Side-chain replacements in a minibinder against RaiA

The target is the ribosome-associated translation inhibitor RaiA from an Acidobacteriota bacterium, possibly a single domain of the full protein. The site comprises the strand spanning L3 to R8, the flanking residues R2, Q9, E11 and I12, helical S14 and R17, and a neighboring sheet surface that includes M36 to Q39, H56, D60 and I62.

Target sequence: MRLLLTGRQVEITSTLRRLVDARLAKLERRLGDALMSVQVVLSKEKNRFVAEIVTHARQDHILTGVGTAASWSASLTGAVKKVLQQAETVKGKWQQRKRSATSVRNLPPAVQVRAPRTRRRA

Starting binder, 63 residues: EVKHYLYDEEIAKEISRRLGMPYEAREEDGTRYFIFRTPESDEELQREIFRAWLEIAKEELNQ

The predicted pose of the binder on its target:
């Protein structure tokens, strides 16, 4: 998954990056192959932690969610929830296209094992 | 100041090439990352980074 993490007067520490990754893991799991890239924009004003998630999905769908809370954990969770809500509206279109190409269910294929995608080239 | 963090150097290089902007490469806790810095007041440059990054992602999907 391609990630752009933007901090507006926010230092993105390793700890904050891991929190972002943990919250995005739900998004990645729910969207699977439909997820192309994600931008996370983090900003803070006094006690308001604002997380905006902009997701580029299949067929040029852009899914956006904003979470505002008293912690990064809660704001990111809220943002992910809103992206997933938008994803539910478009998800049928992606699955319909897959199903339309092969409308008859064959043998269940072996599930592609989701190996950790390495960032060795980073 | 607004900082834009990337975790794939090939993408950072391509953004740098397209925008004529340098990036800083760092490593913390075994994780390499790449930073573009933009002034808080230069919202157009901030958008240019996002636009370039999104375009690169789209191009790789079409290859």
């Amino acid at each position: 998954m391609r990630l752009l993490l933007t901090g507006r007067q926010v230092e993105i520490t390793s700890t904050l990056r891991r929190l972002v990754d943990a919250r995005l893991a739900k998004l990645e799991r729910r969207l699977g192959d439909a997820l192309m890239s994600v931008q996370v924009v983090l900003s803070k004003e006094k006690n308001r932690f604002v997380a905006e998630i902009v997701t580029h999905a299949r067929q040029d769908h852009i899914l956006t969610g904003v979470g505002t809370a008293a912690s990064w954990s809660a704001s990111l969770t809220g943002a992910v929830k809103k992206v997933l809500q938008q994803a539910e509206t478009v998800k049928g279109k992606w699955q319909q296209r897959k199903r339309s190409a092969t409308s008859v269910r064959n043998l269940p294929p072996a599930v592609q094992v989701r190996a950790p995608r390495t960032r060795r080239r980073a | 100041e607004v900082k834009h963090y990337l975790y794939d150097e090939e993408i950072a290089k391509e953004i740098s090439r397209r925008l004529g902007m340098p990036y800083e490469a760092r490593e913390e806790d075994g994780t390499r990352y790449f930073i573009f810095r933009t002034p808080e007041s230069d919202e157009e440059l901030q958008r240019e980074i996002f636009r370039a990054w999104l375009e690169i992602a789209k191009e790789e999907l079409n290859q």

All structures and binding effects described here, however plausible, are computed predictions and not measurements.

The binder's first strand pairs with the target's strand through backbone hydrogen bonds from binder K3 and Y5 to target G7 and L5, while its second helix lies across the sheet. Each round makes replacements in the best binder so far, called the reference, and is compared with it.

Round 1 makes D8E+F50A. Binder D8, in a loop, has no lasting target contact, and F50, in the second helix, rests against target L4 and Q39. The pair ranks higher and becomes the reference. E8 forms a salt bridge with target R2, A50 only grazes the old partners, and binder D29 loses its hydrogen bond to target S14. The longer acid may reach R2 more easily, or removing the ring may relieve crowding; the two effects are not separated.

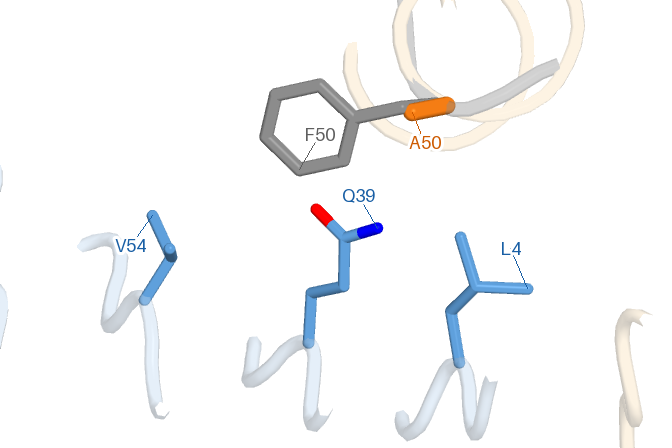
F50A with target L4, Q39 and V54, showing the old side chain in gray, the new one in orange and target residues in blue. Only one of the repeated predictions is pictured each time, with dashes for its possible hydrogen bonds; some don't hold up in repeat predictions, and the text doesn't count them.

Round 2 tests Y7F at a loop tyrosine that lies against target L3 and R17. The modelled interaction is essentially unchanged, and Y7 stays. Phenylalanine keeps these contacts and adds target L5, suggesting that the hydroxyl contributes little.

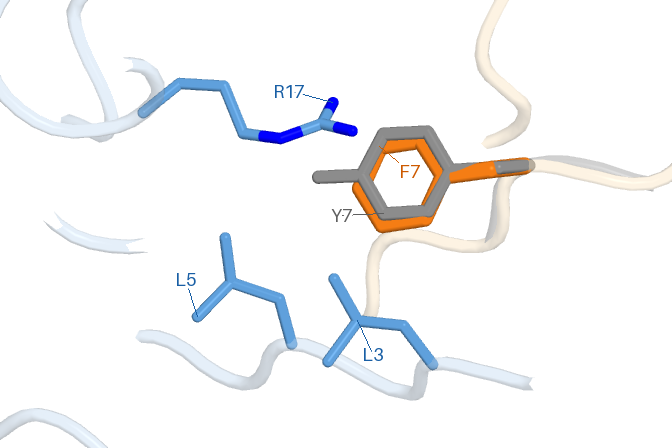
Y7F with target L3, L5 and R17.

Round 3 combines E8V+A50M, replacing the salt-bridge partner of target R2 and an alanine that just brushes target L4 and Q39. The variant scores below the reference and is dropped. V8 makes no stable contact, while M50 meets target T6 and Q39. Either the lost charge pair or the added bulk could contribute.

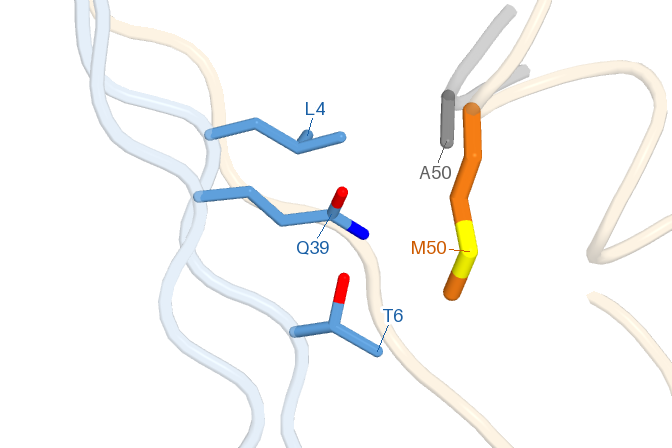
A50M with target L4, T6 and Q39.

In round 4, V2D+K58R alters a first-strand valine lying against target R8 and a second-helix lysine paired with target D60. The ranking holds level, so neither is kept. D2 forms a salt bridge with target R8 and a hydrogen bond to the backbone of target Q9, and binder E43 also pairs with R8. R58 retains the link to D60 and touches target H56. The new polar contacts may only repay the cost of removing water from charged groups.

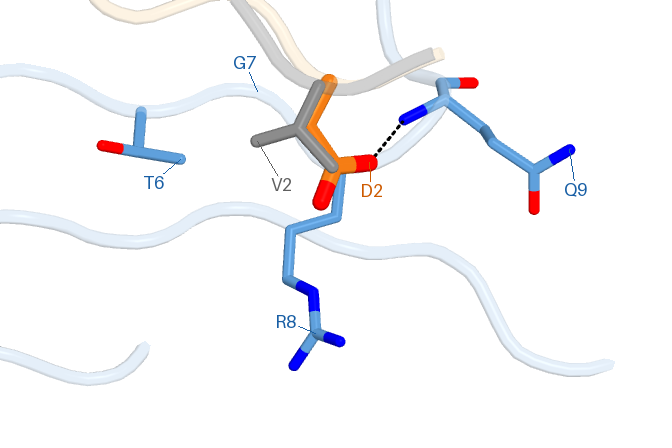
V2D with target T6, G7, R8 and Q9.

Round 5 introduces Y7P+E28D+L54M. Binder Y7 contacts target L3 and R17, E28 in the second strand grazes target S14, and L54 in the second helix touches target H56. The set is computed to be unfavorable and is discarded. P7 keeps L3 but loses R17, D28 bonds to the S14 backbone, and M54 still meets H56. Binder R26 gains a salt bridge with target E11, while binder E40 loses its hydrogen bond to target Q9. Losing the ring at position 7 is a plausible cause, though not an isolated one.

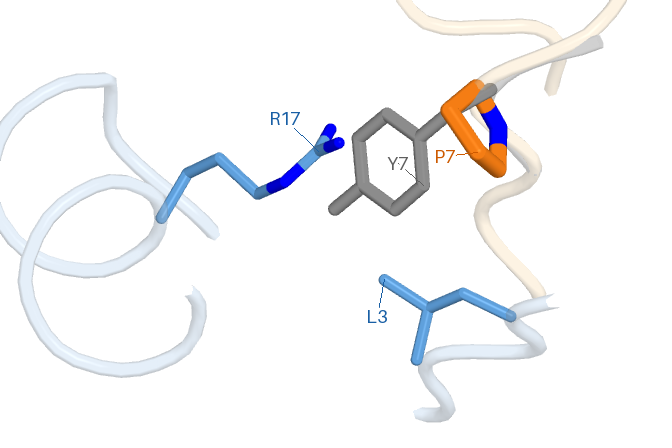
Y7P with target L3 and R17, the old binder superimposed on the new pose.

Round 6 makes K3Y in the first strand, where the lysine's backbone bonds to target G7. The modelled interaction gets weaker, and K3 is retained. Tyrosine preserves the backbone bond, so the contacts offer no direct explanation. Lysine may suit the nearby target E11, with which it forms a salt bridge in the starting model.

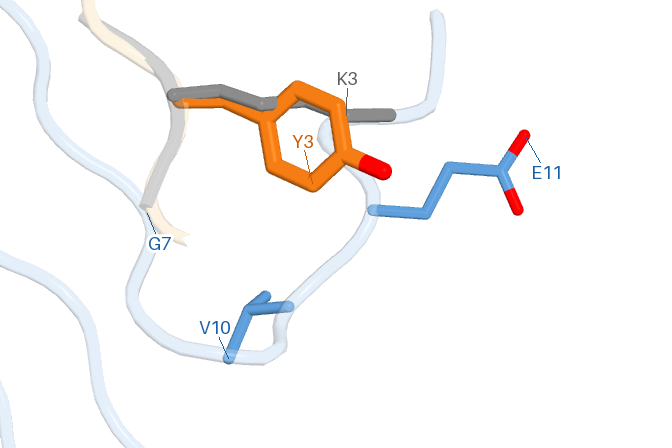
K3Y with target G7, V10 and E11.

Round 7 tries A50K, again at the alanine that skims target L4 and Q39. It scores on a par with the reference, which stands. K50 leans on L4 and makes a backbone-involving hydrogen bond with Q39. A long, flexible side chain apparently fits here without adding any advantage.

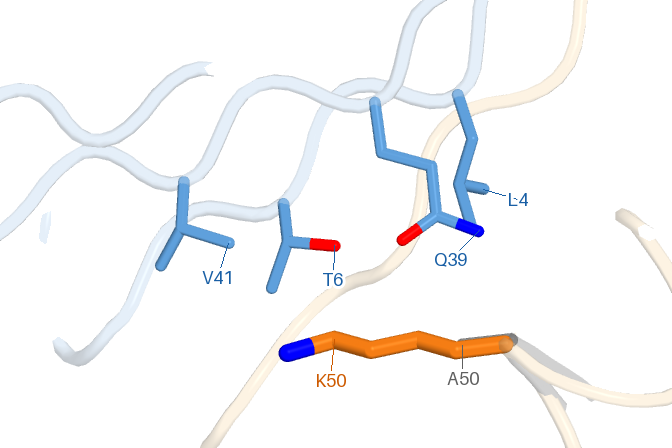
A50K with target L4, T6, Q39 and V41.

Round 8 concerns E40N, at a loop glutamate that lies against and hydrogen-bonds to target Q9. The replacement is computed to be neutral and is not adopted. The shorter N40 hardly reaches Q9, while binder D29 regains its bond to target S14. The Q9 contact seems dispensable, or its loss is offset.

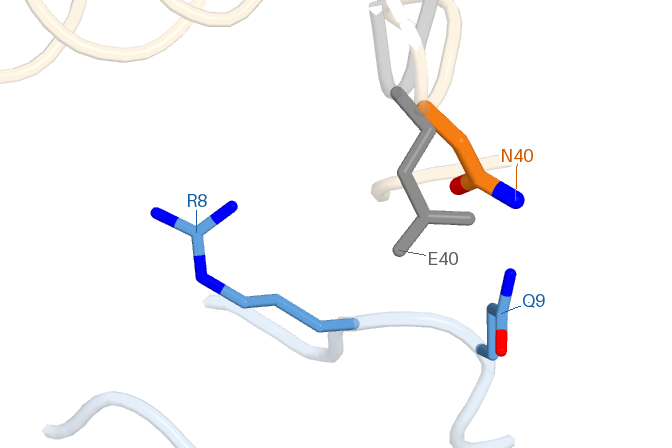
E40N with target R8 and Q9.

Round 9 applies E1W+E8P+E28D. Binder E1 lightly touches target G7 and Q9, E8 pairs with target R2, and E28 grazes target S14. The variant ranks far lower and is set aside. No reliable binding pose emerges, so new contacts cannot be assigned. A bulky terminal ring, a constrained loop and the removal of negative charge near target arginines are all possible contributors.

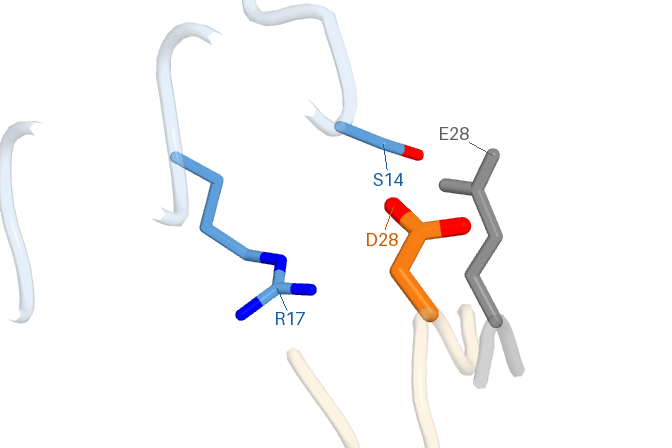
E28D with target S14 and R17.

Round 10 brings together K3I+E28I+K58R, at binder residues that respectively bond to the target G7 backbone, brush target S14 and pair with target D60. The combination is expected to hurt, and the reference stays. I3 keeps the backbone bond, I28 and binder D29 lie against S14, and R58 almost loses touch with D60. K58R was tolerated in round 4, so the isoleucines are the likelier cause, and a cost at position 3 would agree with round 6.

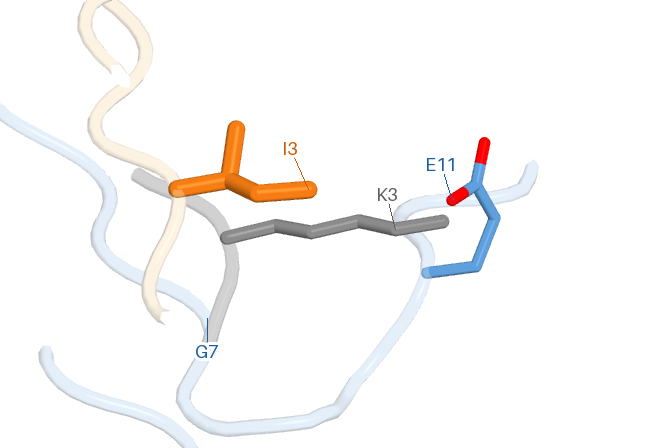
K3I with target G7 and E11.

Round 11 makes W53F in the second helix, where tryptophan covers target R2, L3, L4, S37, V38 and Q39. The modelled interaction gets stronger, and F53 enters the reference. Phenylalanine keeps R2, L3, L4 and S37, and binder I49 now reaches target L4. The smaller ring probably lets the helix settle more comfortably on the sheet, despite covering less of it.

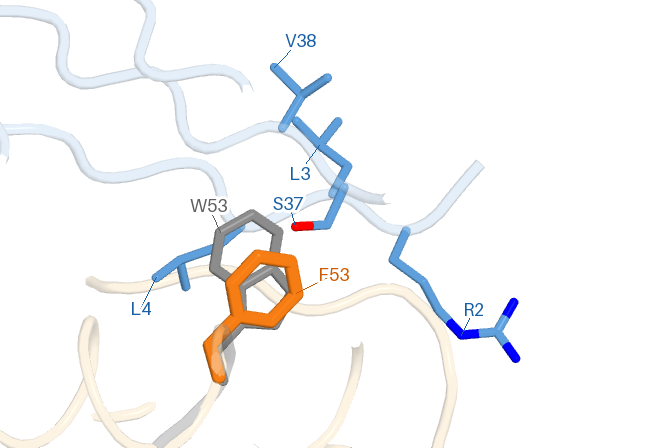
W53F with target R2, L3, L4, S37 and V38, the old binder superimposed on the new pose.

Round 12 tests E8P+E28Q+L54A, at binder residues contacting target R2, S14 (faintly) and H56, respectively. The variant ranks about equal and is not carried forward. P8 touches R2 without a salt bridge, Q28 meets target R17, and A54 still reaches H56. Binder Y7 trades its packing against target L3 and R17 for a backbone bond to L3, binder Y33 and L61 pick up R17 and R2, and binder V2 leaves target R8. This rearrangement may compensate for the losses, and it shows that proline at position 8 need not disrupt the pose.

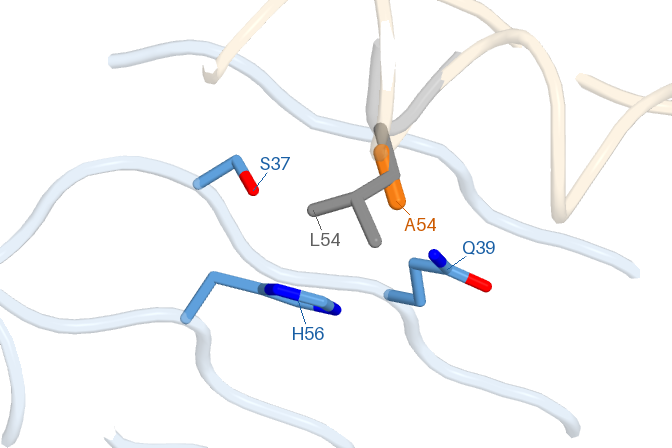
L54A with target S37, Q39 and H56.

In round 13, A57V replaces a second-helix alanine that scarcely reaches target R2 and S37. It scores above the reference and takes its place. V57 sits against both residues, probably filling space that alanine leaves open. That appears to outweigh the loss of contacts from binder I11, D29 and I49 to target R2, R18 and L4, respectively.

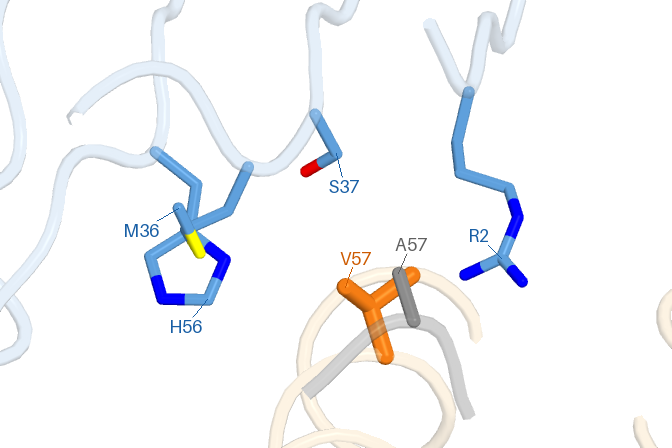
A57V with target R2, M36, S37 and H56.

Round 14 makes E1P+Q46E+L54M. Binder E1 grazes target G7 and Q9, Q46 in the second helix hydrogen-bonds to target R8, and L54 touches target H56 and I62. The set is computed to be favorable and becomes the reference. P1 remains peripheral, E46 forms a salt bridge with R8, and M54 keeps H56. Binder K58 gains contact with target M36 and a salt bridge with target D60, while binder A50 and F53 lose target Q39. Better charge pairing along the helix is a possible reason, but no single replacement can be credited.

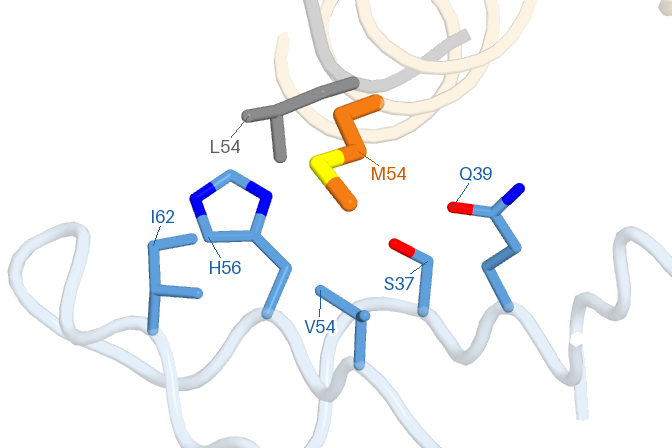
L54M with target S37, Q39, V54, H56 and I62.

Round 15 examines M54H, at the methionine resting on target H56. The modelled interaction is no stronger or weaker, and M54 remains. H54 hydrogen-bonds to target S37 and lies against S37, V38 and H56, but binder K58 loses its packing against target H56 and D60. Gains and losses may cancel.

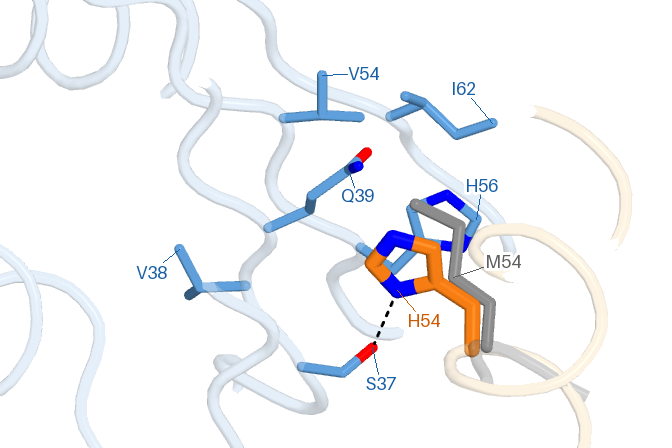
M54H with target S37, V38, Q39, V54, H56 and I62.

Round 16 pairs Y5D+F53Y. Binder Y5 bonds to the target L5 backbone and covers target L5 and I12, while F53 contacts target R2, L3, L4 and S37. The variant scores far below the reference and is rejected. D5 keeps the backbone bond and pairs with target R17 but gives up the hydrophobic packing. Y53 bonds to the backbone of R2 and L3 and touches L3, L4, S37 and Q39. Binder Y33 gains R17, and binder K58 loses target M36. Placing a charge beside L5 and I12 is probably costly, and burying a hydroxyl at position 53 may be too.

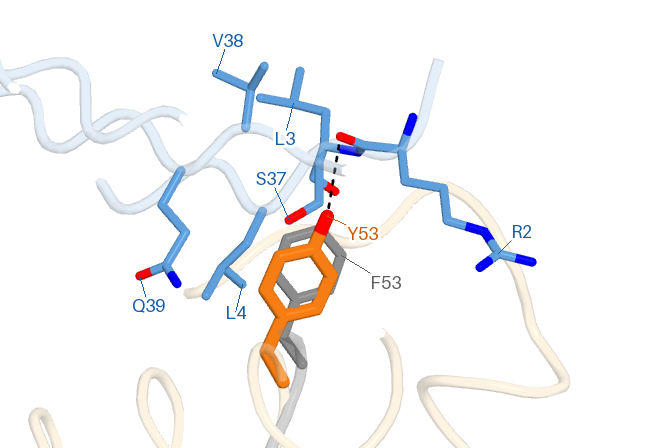
F53Y with target R2, L3, L4, S37, V38 and Q39.

Round 17 makes D29T at a loop aspartate hydrogen-bonded to target S14. It is expected neither to help nor to hurt, and D29 stays. T29 has no persistent target contact, suggesting that this bond, which comes and goes between models, matters little.

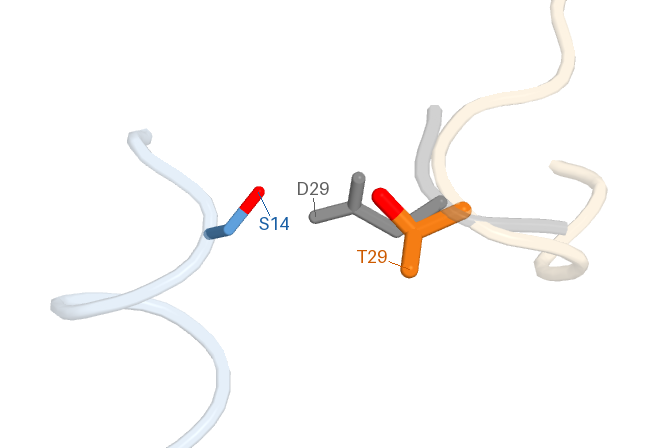
D29T with target S14.

Round 18 combines E28G+E46Q. Binder E28 now hydrogen-bonds to target S14, and E46 pairs with target R8. The ranking is about the same, leaving the reference in place. G28 loses contact, Q46 hydrogen-bonds to R8, and binder F53 regains target Q39. A neutral partner for R8 thus seems adequate here, which cautions against attributing round 14 to that salt bridge alone.

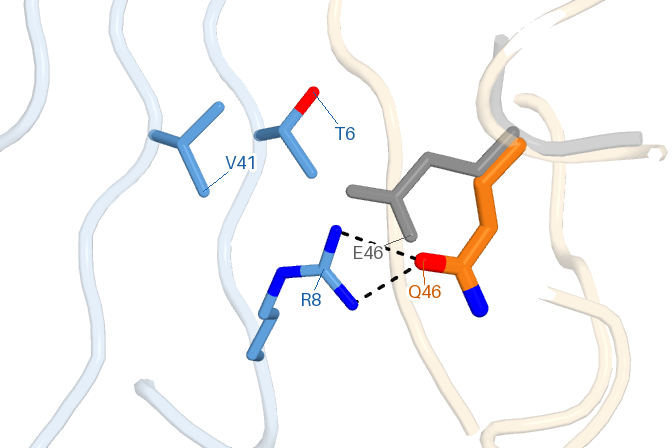
E46Q with target T6, R8 and V41.

The best design is the round 14 reference, which carries E1P+D8E+Q46E+F50A+W53F+L54M+A57V. It ranks far higher than the starting binder, and its interface is predicted with confidence.

Final binder: PVKHYLYEEEIAKEISRRLGMPYEAREEDGTRYFIFRTPESDEELEREIARAFMEIVKEELNQ

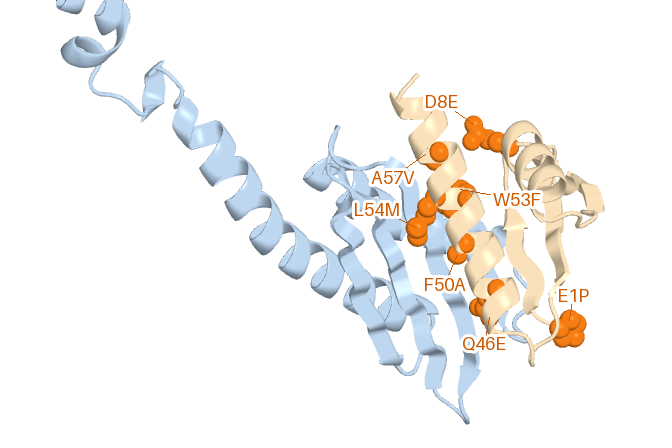
The final complex, with the target in pale blue, the binder in pale orange and side chains that differ from the start as orange spheres.

Against this target, the predictions favor a paired strand backed by a closely fitting helix. On the strand side, they favor lysine at binder position 3 near target E11, tyrosine at 5 over target L5 and I12, and either tyrosine or phenylalanine at 7 against target L3 and R17. On the helix, the clearest preferences are phenylalanine over tryptophan at 53 and valine over alanine at 57, both facing target R2 and S37. Alanine suffices at 50, and 54 tolerates varied side chains beside target H56.

Around this core, the best model places glutamates at binder 8 and 60 against target R2, glutamate at 46 against target R8, and lysine at 58 against target D60, although the pairs at 8 and 46 appear replaceable. Binder contacts with target Q9 and S14 seem to matter little. The predictions argue against hydrophobic replacements for binder K3, against Y5D together with F53Y, and against the sets containing Y7P, E8V or E1W. Extra polar contacts alone are not expected to help, particularly where they displace hydrophobic packing.